# Binder design against the IrrE N-terminal-like domain-containing protein

The target is the IrrE N-terminal-like domain-containing protein.

Target sequence: MEYRFIDSADYYLYQQKANYFLNEVSRYFNLSFTEITSKHVIDYFERKYNILFVFLDVDQYEEYFRDIGGRQATREDIKYKGIVNNCRIKFVPKEFCDSLSGVTMTYDYSDRYIVYINQRPILGRVMFSILHELSHIFAHFEGSKSQRMYASMMSNVSDISTGNYPKELQPIEDEANTLASLFLLNDERLKNSILNGKNFNDLIRENYMSGAAIMNRLKNFLVYNYCIPIQEAVQIVLDYRNGYNSTIQSIVF

Starting minibinder: MRKLTLKEFIENLEKLVAEGIEAERFIMLGLEEGDSVEAEVTWTVEGLTPNSLALAPRIKVRVRRNR

A model of the two together, with the target as the first chain:
């Protein structure tokens, strides 16, 4: 996952939005920020909003069953049980499934959100996709009656221009990515983990994040919270990944 | 395997969402057993990046009461 630099004023705004939501989570569960996990955030989203999750996968016997009418997915086909409560699963064609990370949708005449999540990637990617889509609900749909839909695509969709992107969509997606990262591992919990001697792999395991996601989260933490130049931040994070904790501990103290 | 074109991606997305709407109408709209729902979804593309698509859906729902 390529690191995307965000304007500082925008990052701080997104951070403020994340902290506002995390304060609601904190009060709801009676937890400090250091105790708030991604599961608490997801549970609170499910209590605050009317959400149906639909996991997407392919049938492992797709070619065989396509000739005779494929089987219907059941709850046993849900790969990561217990992440969300109100969920279903659906099989879709492989090329479509592999081109989609997630989709958030609402209706004009309903307060329900439907969130589609590709479950084929590793857990850390699935967790990120879930919180990315939930962040759209909080930041981009709440307070609007208009129908809108955000579909997150993977790089296997052709004929997409690599040139001039609509400027309006990129800030929306930057915000959703930033909120997702902060909901997975908030600033106070990250600081506390580092000061208590947790290593790079501890952060991955304990917060259900990919290595790439932790790399980017740490870079943002150093750059935006501690004003470390990006080139220096990259080196500090690489040293931390290699087991050298003293520099990052001294910075975040 | 081959990549989907953007048109093919949108077509699959339309079908997925229409099917999801139909499956959920009985819970969301308070419909009774025996009622049927059909949903037709079409899109206006509002924005596109390499990794994201913003769509303004236009959803037509028809309810047939079994009474």
């Amino acid at each position: 996952m390529e690191y995307r630099f965000i304007d500082s004023a925008d990052y701080y705004l997104y951070q403020q939005k994340a902290n506002y939501f995390l304060n609601e989570v904190s009060r709801y569960f009676n937890l400090s920020f250091t105790e708030i996990t991604s599961k608490h955030v997801i549970d609170y989203f499910e209590r605050k909003y009317n959400i149906l999750f639909v996991f997407l996968d392919v049938d492992q016997y797709e070619e065989y069953f396509r000739d005779i009418g494929g089987r219907q997915a059941t709850r046993e086909d849900i790969k990561y049980k217990g992440i969300v409560n109100n969920c279903r699963i659906k099989f879709v064609p492989k090329e479509f499934c592999d081109s989609l990370s997630g989709v958030t949708m609402t209706y004009d005449y309903s307060d329900r959100y439907i969130v589609y999540i590709n479950q084929r990637p590793i857990l850390g990617r699935v967790m990120f996709s879930i919180l990315h889509e939930l962040s759209h609900i909080f930041a981009h749909f709440e307070g609007s009656k208009s129908q809108r839909m955000y579909a997150s695509m993977m790089s296997n969709v052709s004929d997409i221009s690599t040139g001039n992107y609509p400027k309006e969509l990129q800030p929306i997606e930057d915000e959703a990515n930033t909120l997702a990262s902060l909901f997975l591992l908030n600033d106070e919990r990250l600081k506390n983990s580092i000061l208590n001697g947790k290593n790079f792999n501890d952060l991955i395991r304990e917060n259900y994040m990919s290595g790439a996601a932790i790399m980017n989260r740490l870079k943002n933490f150093l750059v935006y919270n501690y004003c470390i130049p990006i080139q220096e931040a990259v080196q500090i994070v690489l040293d931390y990944r290699n087991g050298y904790n003293s520099t990052i501990q001294s910075i975040v103290f | 395997m081959r990549k989907l074109t953007l048109k093919e991606f949108i077509e699959n997305l339309e079908k997925l969402v229409a099917e999801g709407i139909e499956a959920e109408r009985f819970i969301m709209l308070g419909l009774e057993e025996g009622d049927s729902v059909e949903a037709e979804v079409t899109w206006t593309v509002e924005g596109l990046t390499p990794n994201s698509l913003a769509l303004a859906p236009r959803i037509k729902v028809r309810v047939r009461r079994n009474r």

Every structure and binding outcome here is computed, and none is measured.

## The helix and the paired strand

Trial 1 changes binder Leu13 to Lys and Leu29 to Phe. On the helix, Leu13 rests against target Phe96, Val103 and Met149, while Leu29 has no lasting contact. Against the incumbent, the best design so far, the pair is predicted to make a far poorer binder. No reliable binding position emerges. Burying a charge among nonpolar residues is a plausible cause, though neither substitution is isolated.

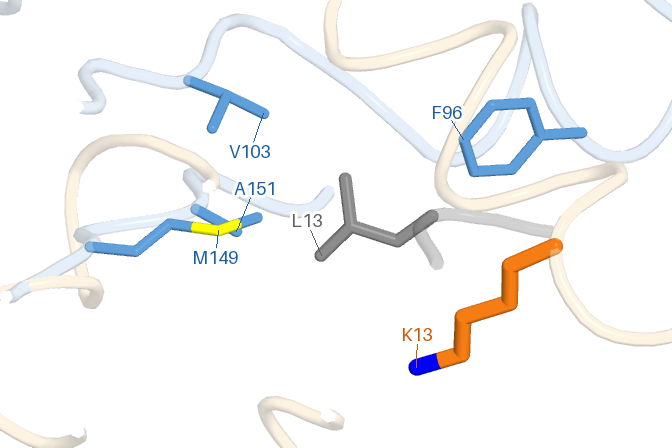
Leu13 to Lys, overlaid on the incumbent's pose, with the old side chain gray, the new orange, and target Phe96, Val103 and Met149 blue. In every panel, a dashed line is a polar contact in that particular model; the text follows the consensus of the predictions, so the two can differ.

Trial 2 changes Arg25 to Ile, at a helix position grazing target Tyr107. The variant's predicted binding falls far below the incumbent's. Its placement is uncertain, and so faint an original contact does not explain why.

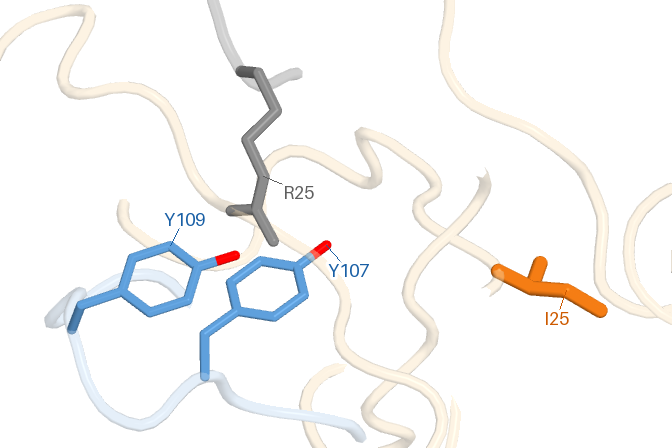
Arg25 to Ile, overlaid near target Tyr107 and Tyr109.

Trial 3 changes Leu16 to Arg and Leu55 to Phe. Helical Leu16 nestles among target Leu56, Lys90, Phe96 and Tyr116; Leu55, on the second strand, pairs backbones with target Met149. I read the prediction as a large loss for binding. No dependable complex forms. Arginine may suit a mostly nonpolar pocket beside a lysine poorly, but Phe55 could also contribute.

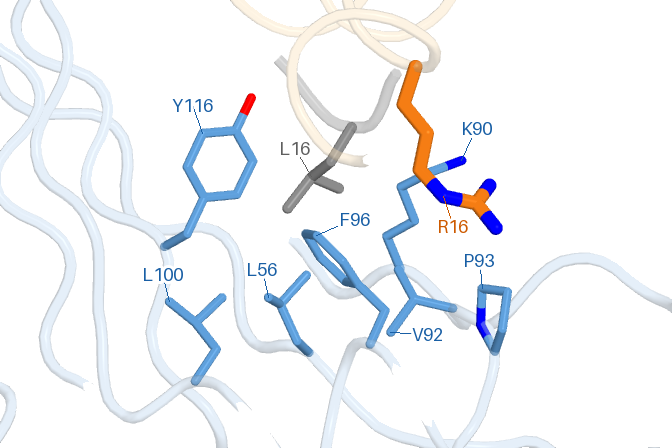
Leu16 to Arg among target Leu56, Lys90, Phe96 and Tyr116.

Trial 4 changes Asn51 to Leu, where the loop between the strands hydrogen-bonds to the backbone of target Met153. The substitution is predicted to leave a poorer binder than the incumbent. Leu51 keeps that bond and adds contact with target Ser155, so the contacts offer no explanation. Asparagine may better accommodate the turn.

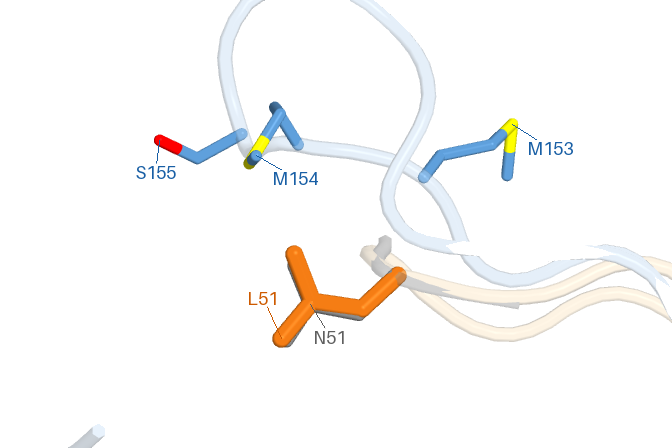
Asn51 to Leu beside target Met153, Met154 and Ser155.

Trial 5 changes Leu16 to Phe, in the pocket by target Phe96, and Leu55 to Tyr, against target Met149. In modelled binding, the variant greatly underperforms the incumbent. It cannot be placed reliably; either ring might crowd a space that fits leucine.

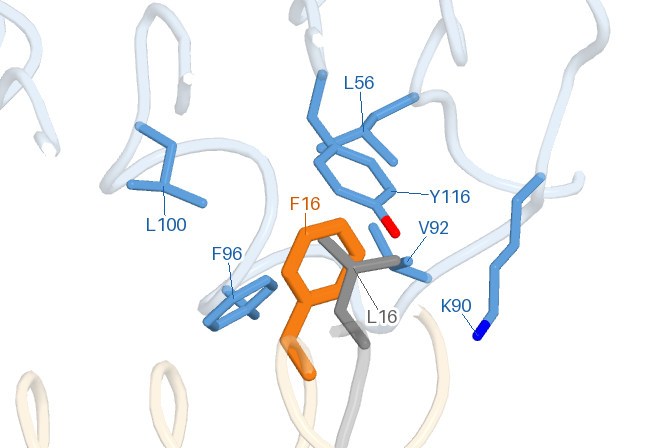
Leu16 to Phe among target Leu56, Phe96 and Tyr116.

## The loops and their neighbors

Trial 6 changes Leu4 to Phe and Ser52 to Ile. Leu4, in the N-terminal loop, touches target Glu95 and Phe96 and hydrogen-bonds to Ser158. Strand residue Ser52 meets target Leu169 and hydrogen-bonds to Glu173. As I see it, the pair is a predicted loss for binding. Phe4 adds target Ser99 and Ile52 adds target Tyr150, but the Glu173 bond and part of the Ser158 bonding disappear. Extra packing may not repay those polar losses.

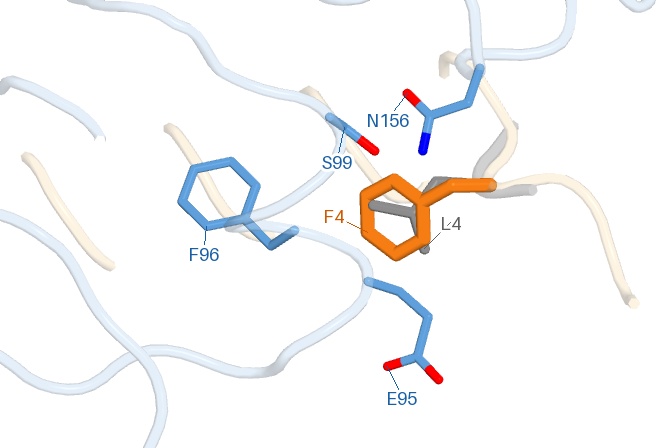
Leu4 to Phe beside target Glu95, Phe96 and Ser99.

Trial 7 changes Ser52 to Leu, beside target Glu173, and Leu53 to Lys. Leu53 pairs backbones with target Ala151 and leans on Met153. Against the incumbent, this is predicted to give a much poorer binder. Its position is unresolved, perhaps because it loses a hydroxyl beside an acid and brings a charge to a nonpolar surface.

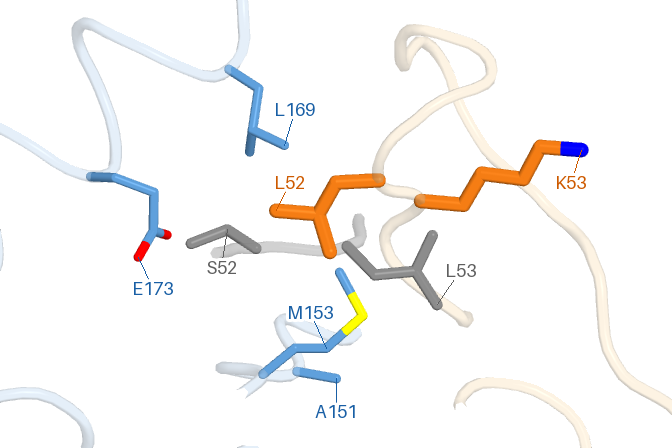
Ser52 to Leu and Leu53 to Lys, overlaid near target Ala151, Met153 and Glu173.

Trial 8 changes Ile27 to Val and Asn51 to Gln. Helical Ile27 brushes target Arg88, and Asn51 bonds to the target's Met153 backbone. The variant's computed binding trails the incumbent's badly. No trustworthy arrangement appears, and the old contacts cannot explain such sensitivity to conservative substitutions.

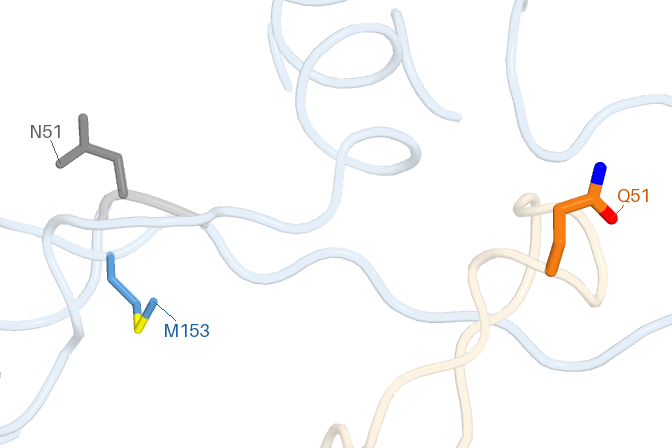
Asn51 to Gln, overlaid near target Met153.

Trial 9 changes Lys3 to Arg and Arg25 to Val. Loop residue Lys3 lies against target Asn156 and Ser158, while Arg25 skims target Tyr107. I take this as a large predicted loss. The model finds no secure placement, and the contacts single out neither substitution.

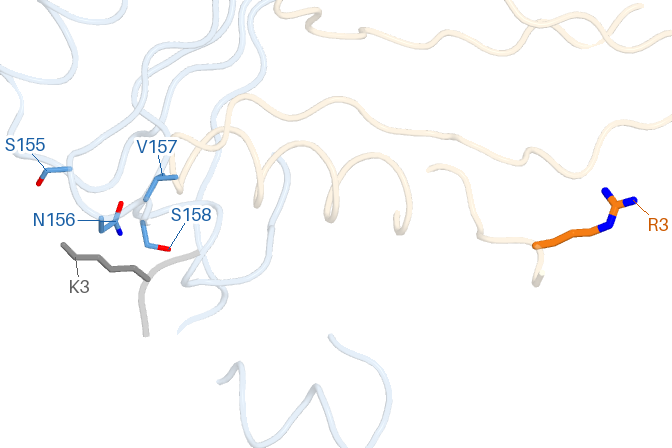
Lys3 to Arg, overlaid near target Asn156 and Ser158.

Trial 10 combines Lys3 to Arg with Leu4 to Phe, in the loop spanning target Glu95, Phe96, Asn156 and Ser158. The pair is expected to leave a far poorer binder than the incumbent. Its docking is uncertain; bulkier neighbors might disturb the loop's backbone bonding to target Ser158.

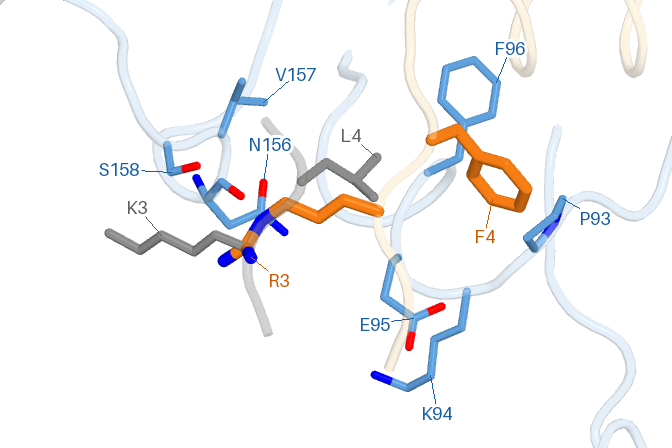
Lys3 to Arg and Leu4 to Phe, overlaid near target Glu95, Phe96 and Ser158.

## The helix flank and the surface around target Met149

Trial 11 changes Ala23 to Glu and Arg25 to Ile, helix residues that just reach target Arg88 and Tyr107, respectively. The variant outperforms the incumbent in predicted binding, and both substitutions carry forward. Glu23 forms salt bridges with target Arg88 and Lys90, Ile25 has no persistent contact, and Leu13 loses target Val103. Since Ile25 alone fares badly in trial 2, the gain points to Glu23, probably through charge complementarity.

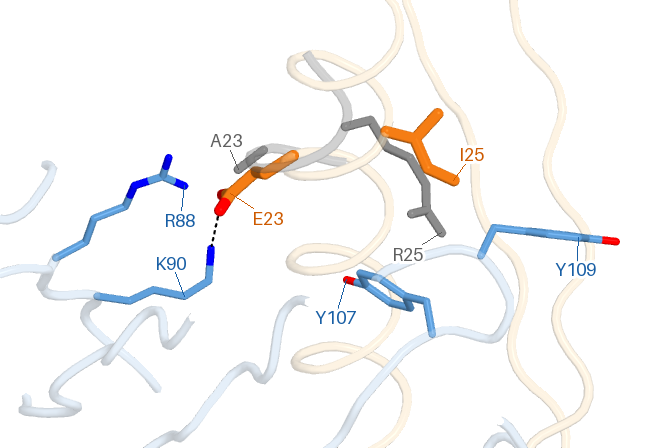
Ala23 to Glu and Arg25 to Ile with target Arg88, Lys90, Tyr107 and Tyr109.

Trial 12 changes Trp43 to Leu, on the first strand against target Met149. To my eye, this is a large predicted gain, and it joins the incumbent. Leu43 touches the same methionine, so the contacts alone give no reason. The smaller side chain may let the binder settle more comfortably around it.

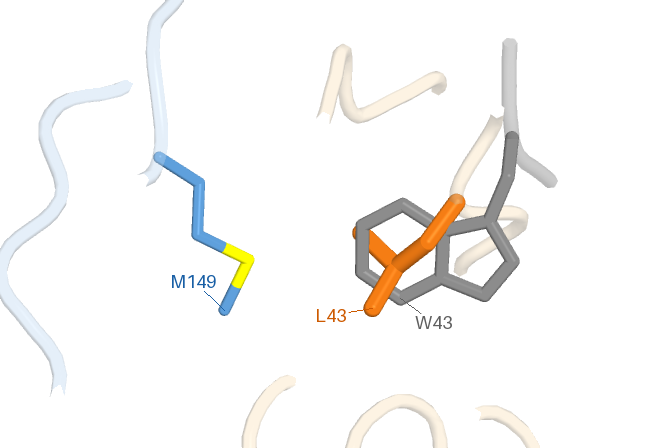
Trp43 to Leu beside target Met149.

Trial 13 changes Leu6 to Lys and Leu13 to Trp, both helical. The Leu6 backbone bonds to target Asp159, and Leu13 touches target Phe96 and Met149. Against the incumbent, the prediction is a far poorer binder. Lys6 adds a backbone bond to target Ser158 and contact with Ile160, Trp13 reaches target Val103, and binder Glu19 loses target Lys90. Tryptophan may overfill its site, although Lys6 could share the blame.

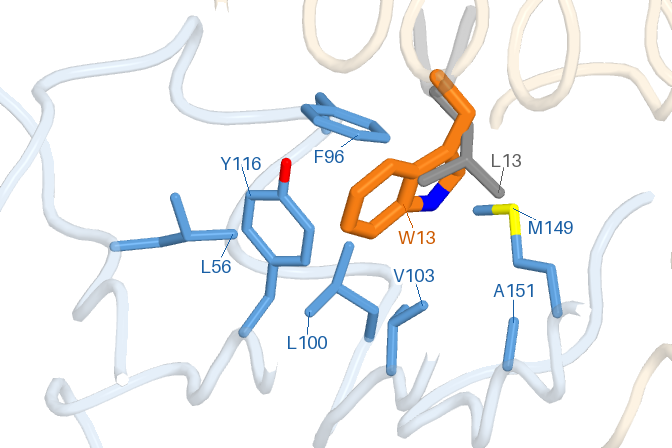
Leu13 to Trp among target Phe96, Val103 and Met149.

Trial 14 changes Ser52 to Gly and Pro57 to Lys. Along the second strand, Ser52 meets target Glu173, and Pro57 meets target Gln147 and Arg148. The variant's modelled binding parallels that of the incumbent, which stays. Lys57 hydrogen-bonds to the target backbone at Thr106, Ser146 and Gln147, and binder Glu46 gains a salt bridge to target Arg148. However, Gly52 makes only glancing contacts and binder Ile59 loses target Tyr107, so the effects may cancel.

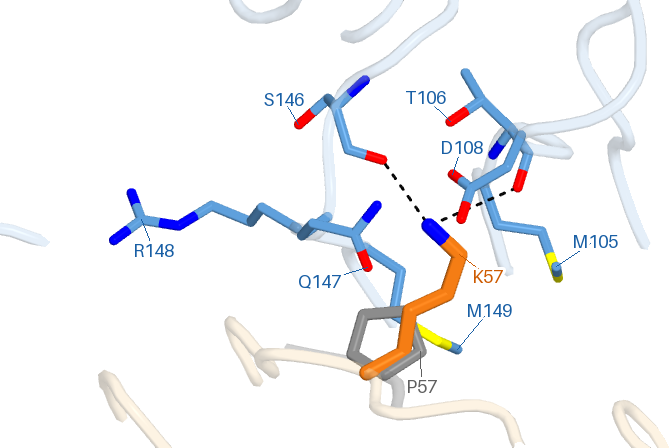
Pro57 to Lys near target Thr106, Ser146 and Gln147.

## Around target Tyr116 and Phe96, and out to the rim

Trial 15 changes Lys3 to Thr, beside target Ser158, and Leu16 to Phe, among target Leu56, Lys90, Phe96 and Tyr116. I judge the pair a predicted loss for binding. Thr3 adds target Asn156 and Val157, and Phe16 adds target Val92. As in trial 5, the ring may be too bulky, but neither trial tests it alone.

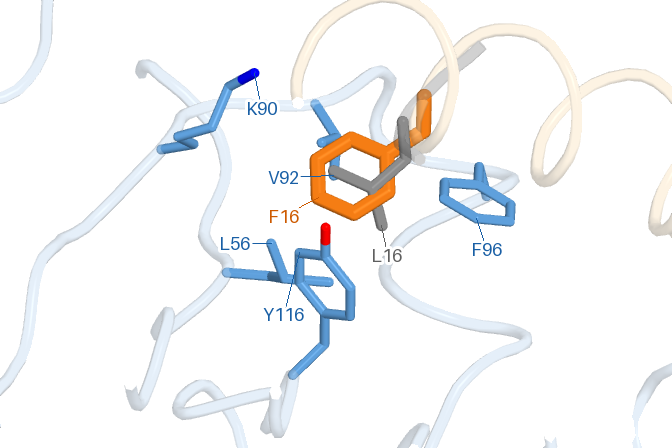
Leu16 to Phe among target Leu56, Val92, Phe96 and Tyr116.

Trial 16 changes Gly20 to Thr and Pro50 to Glu. Helical Gly20 scarcely reaches target Tyr116, and loop residue Pro50 skims target Met153, Asn156, Ile160 and Gln170. The pair is predicted to make a better binder than the incumbent, and both carry forward. Thr20 fits against target Ile114 and hydrogen-bonds to Tyr116, while Glu50 stays peripheral. Binder Val17 gains target Tyr116, and binder Glu24 gains target Leu52 and a salt bridge to Arg88. Threonine plausibly fills a gap with its methyl and hydroxyl groups, though its contribution is not isolated.

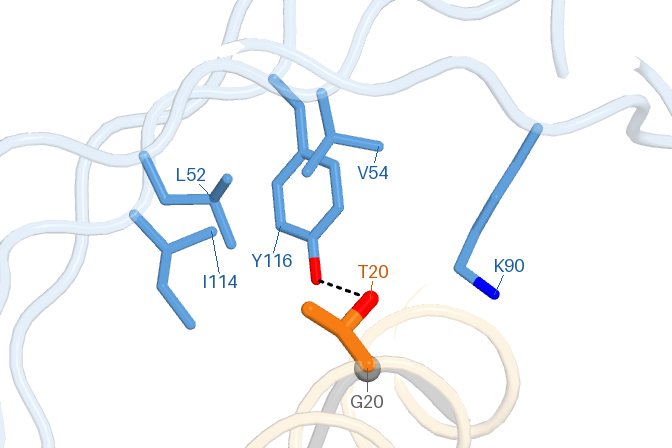
Gly20 to Thr beside target Ile114 and Tyr116.

Trial 17 changes Leu4 to Thr and Asn12 to Tyr. Both old residues touch target Phe96, from loop and helix respectively. The variant roughly matches the incumbent in computed binding and is not kept. Thr4 hydrogen-bonds to target Glu95 and Ser99, and Tyr12 adds target Val92 and Pro93, while binder Phe9 loses target Val157. The new interactions may merely replace lost packing.

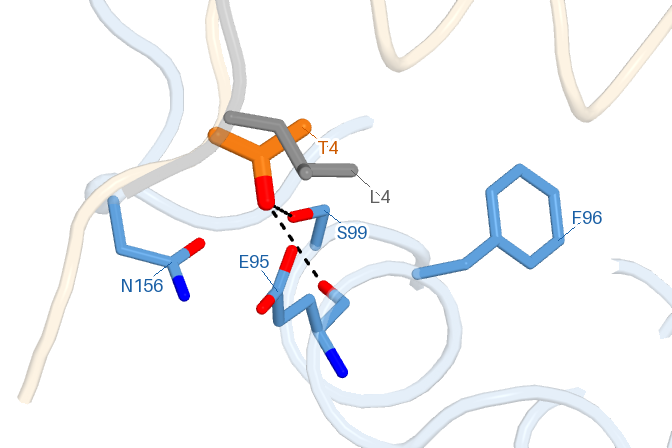
Leu4 to Thr beside target Glu95, Phe96 and Ser99.

Trial 18 changes Glu46 to Pro and Arg58 to Lys, both on strands. Glu46 grazes target Tyr165 and Pro166, and Arg58 grazes target Gln147. I see a non-event for predicted binding, so the incumbent stays. Pro46 remains marginal and Lys58 has no regular partner; binder Ser52 gains a hydrogen bond to target Glu173, and binder Val45 loses target Tyr165. Both substituted positions probably contribute little.

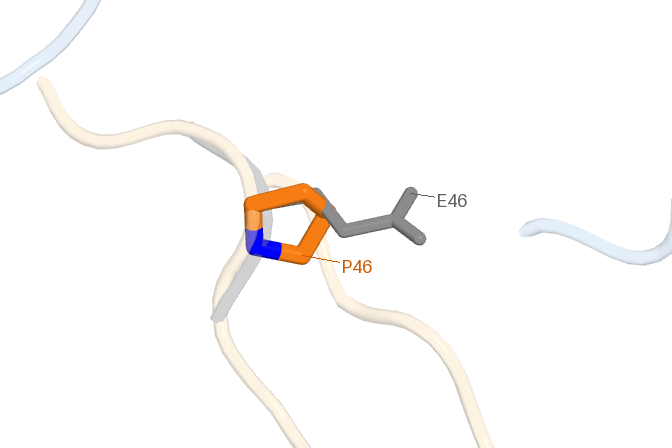
Glu46 to Pro, with no target residue near enough to draw.

## The whole interface

The best design comes from trial 16 and carries Gly20 to Thr, Ala23 to Glu, Arg25 to Ile, Trp43 to Leu and Pro50 to Glu. Its interface is modelled confidently, and its predicted binding ranks far above the start's.

Final sequence: MRKLTLKEFIENLEKLVAETIEEEIFIMLGLEEGDSVEAEVTLTVEGLTENSLALAPRIKVRVRRNR

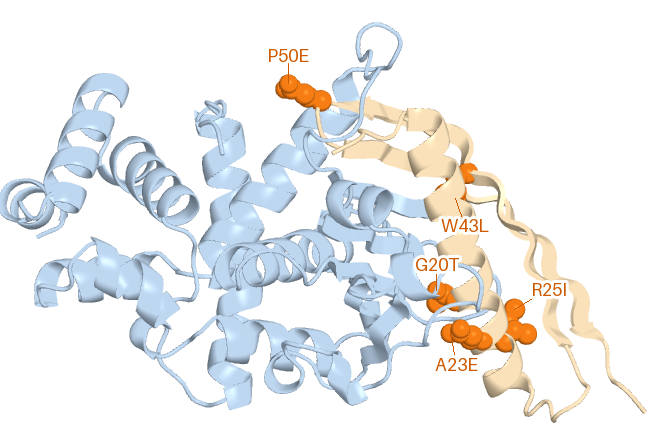
The final complex, with the target pale blue, the binder pale orange and the substituted side chains as orange spheres.

The predictions favor a nonpolar helix face, with binder Phe9, Leu13 and Leu16 gathered around target Phe96. Farther along, they favor a small hydrogen-bonding side chain at binder position 20, facing target Tyr116, and acids at 23 and 24, facing the target's basic Arg88, Lys90 and Arg112.

They also favor backbone pairing from binder Asn51, Leu53 and Leu55 to target Met153, Ala151 and Met149, and from binder position 4 to target Asn156 and Ser158. Leucine is strongly preferred to tryptophan at binder position 43, and asparagine is worth keeping at 51.

On the binder, they discourage replacing Arg25 without Glu23 present. They also discourage positive charges at 13, 16 and 53, aromatic rings at 4, 13, 16 and 55, and bulky nonpolar residues at 52, although these warnings rest on paired substitutions. Throughout, predicted binding appears to reward matching size and charge more than simply adding contacts.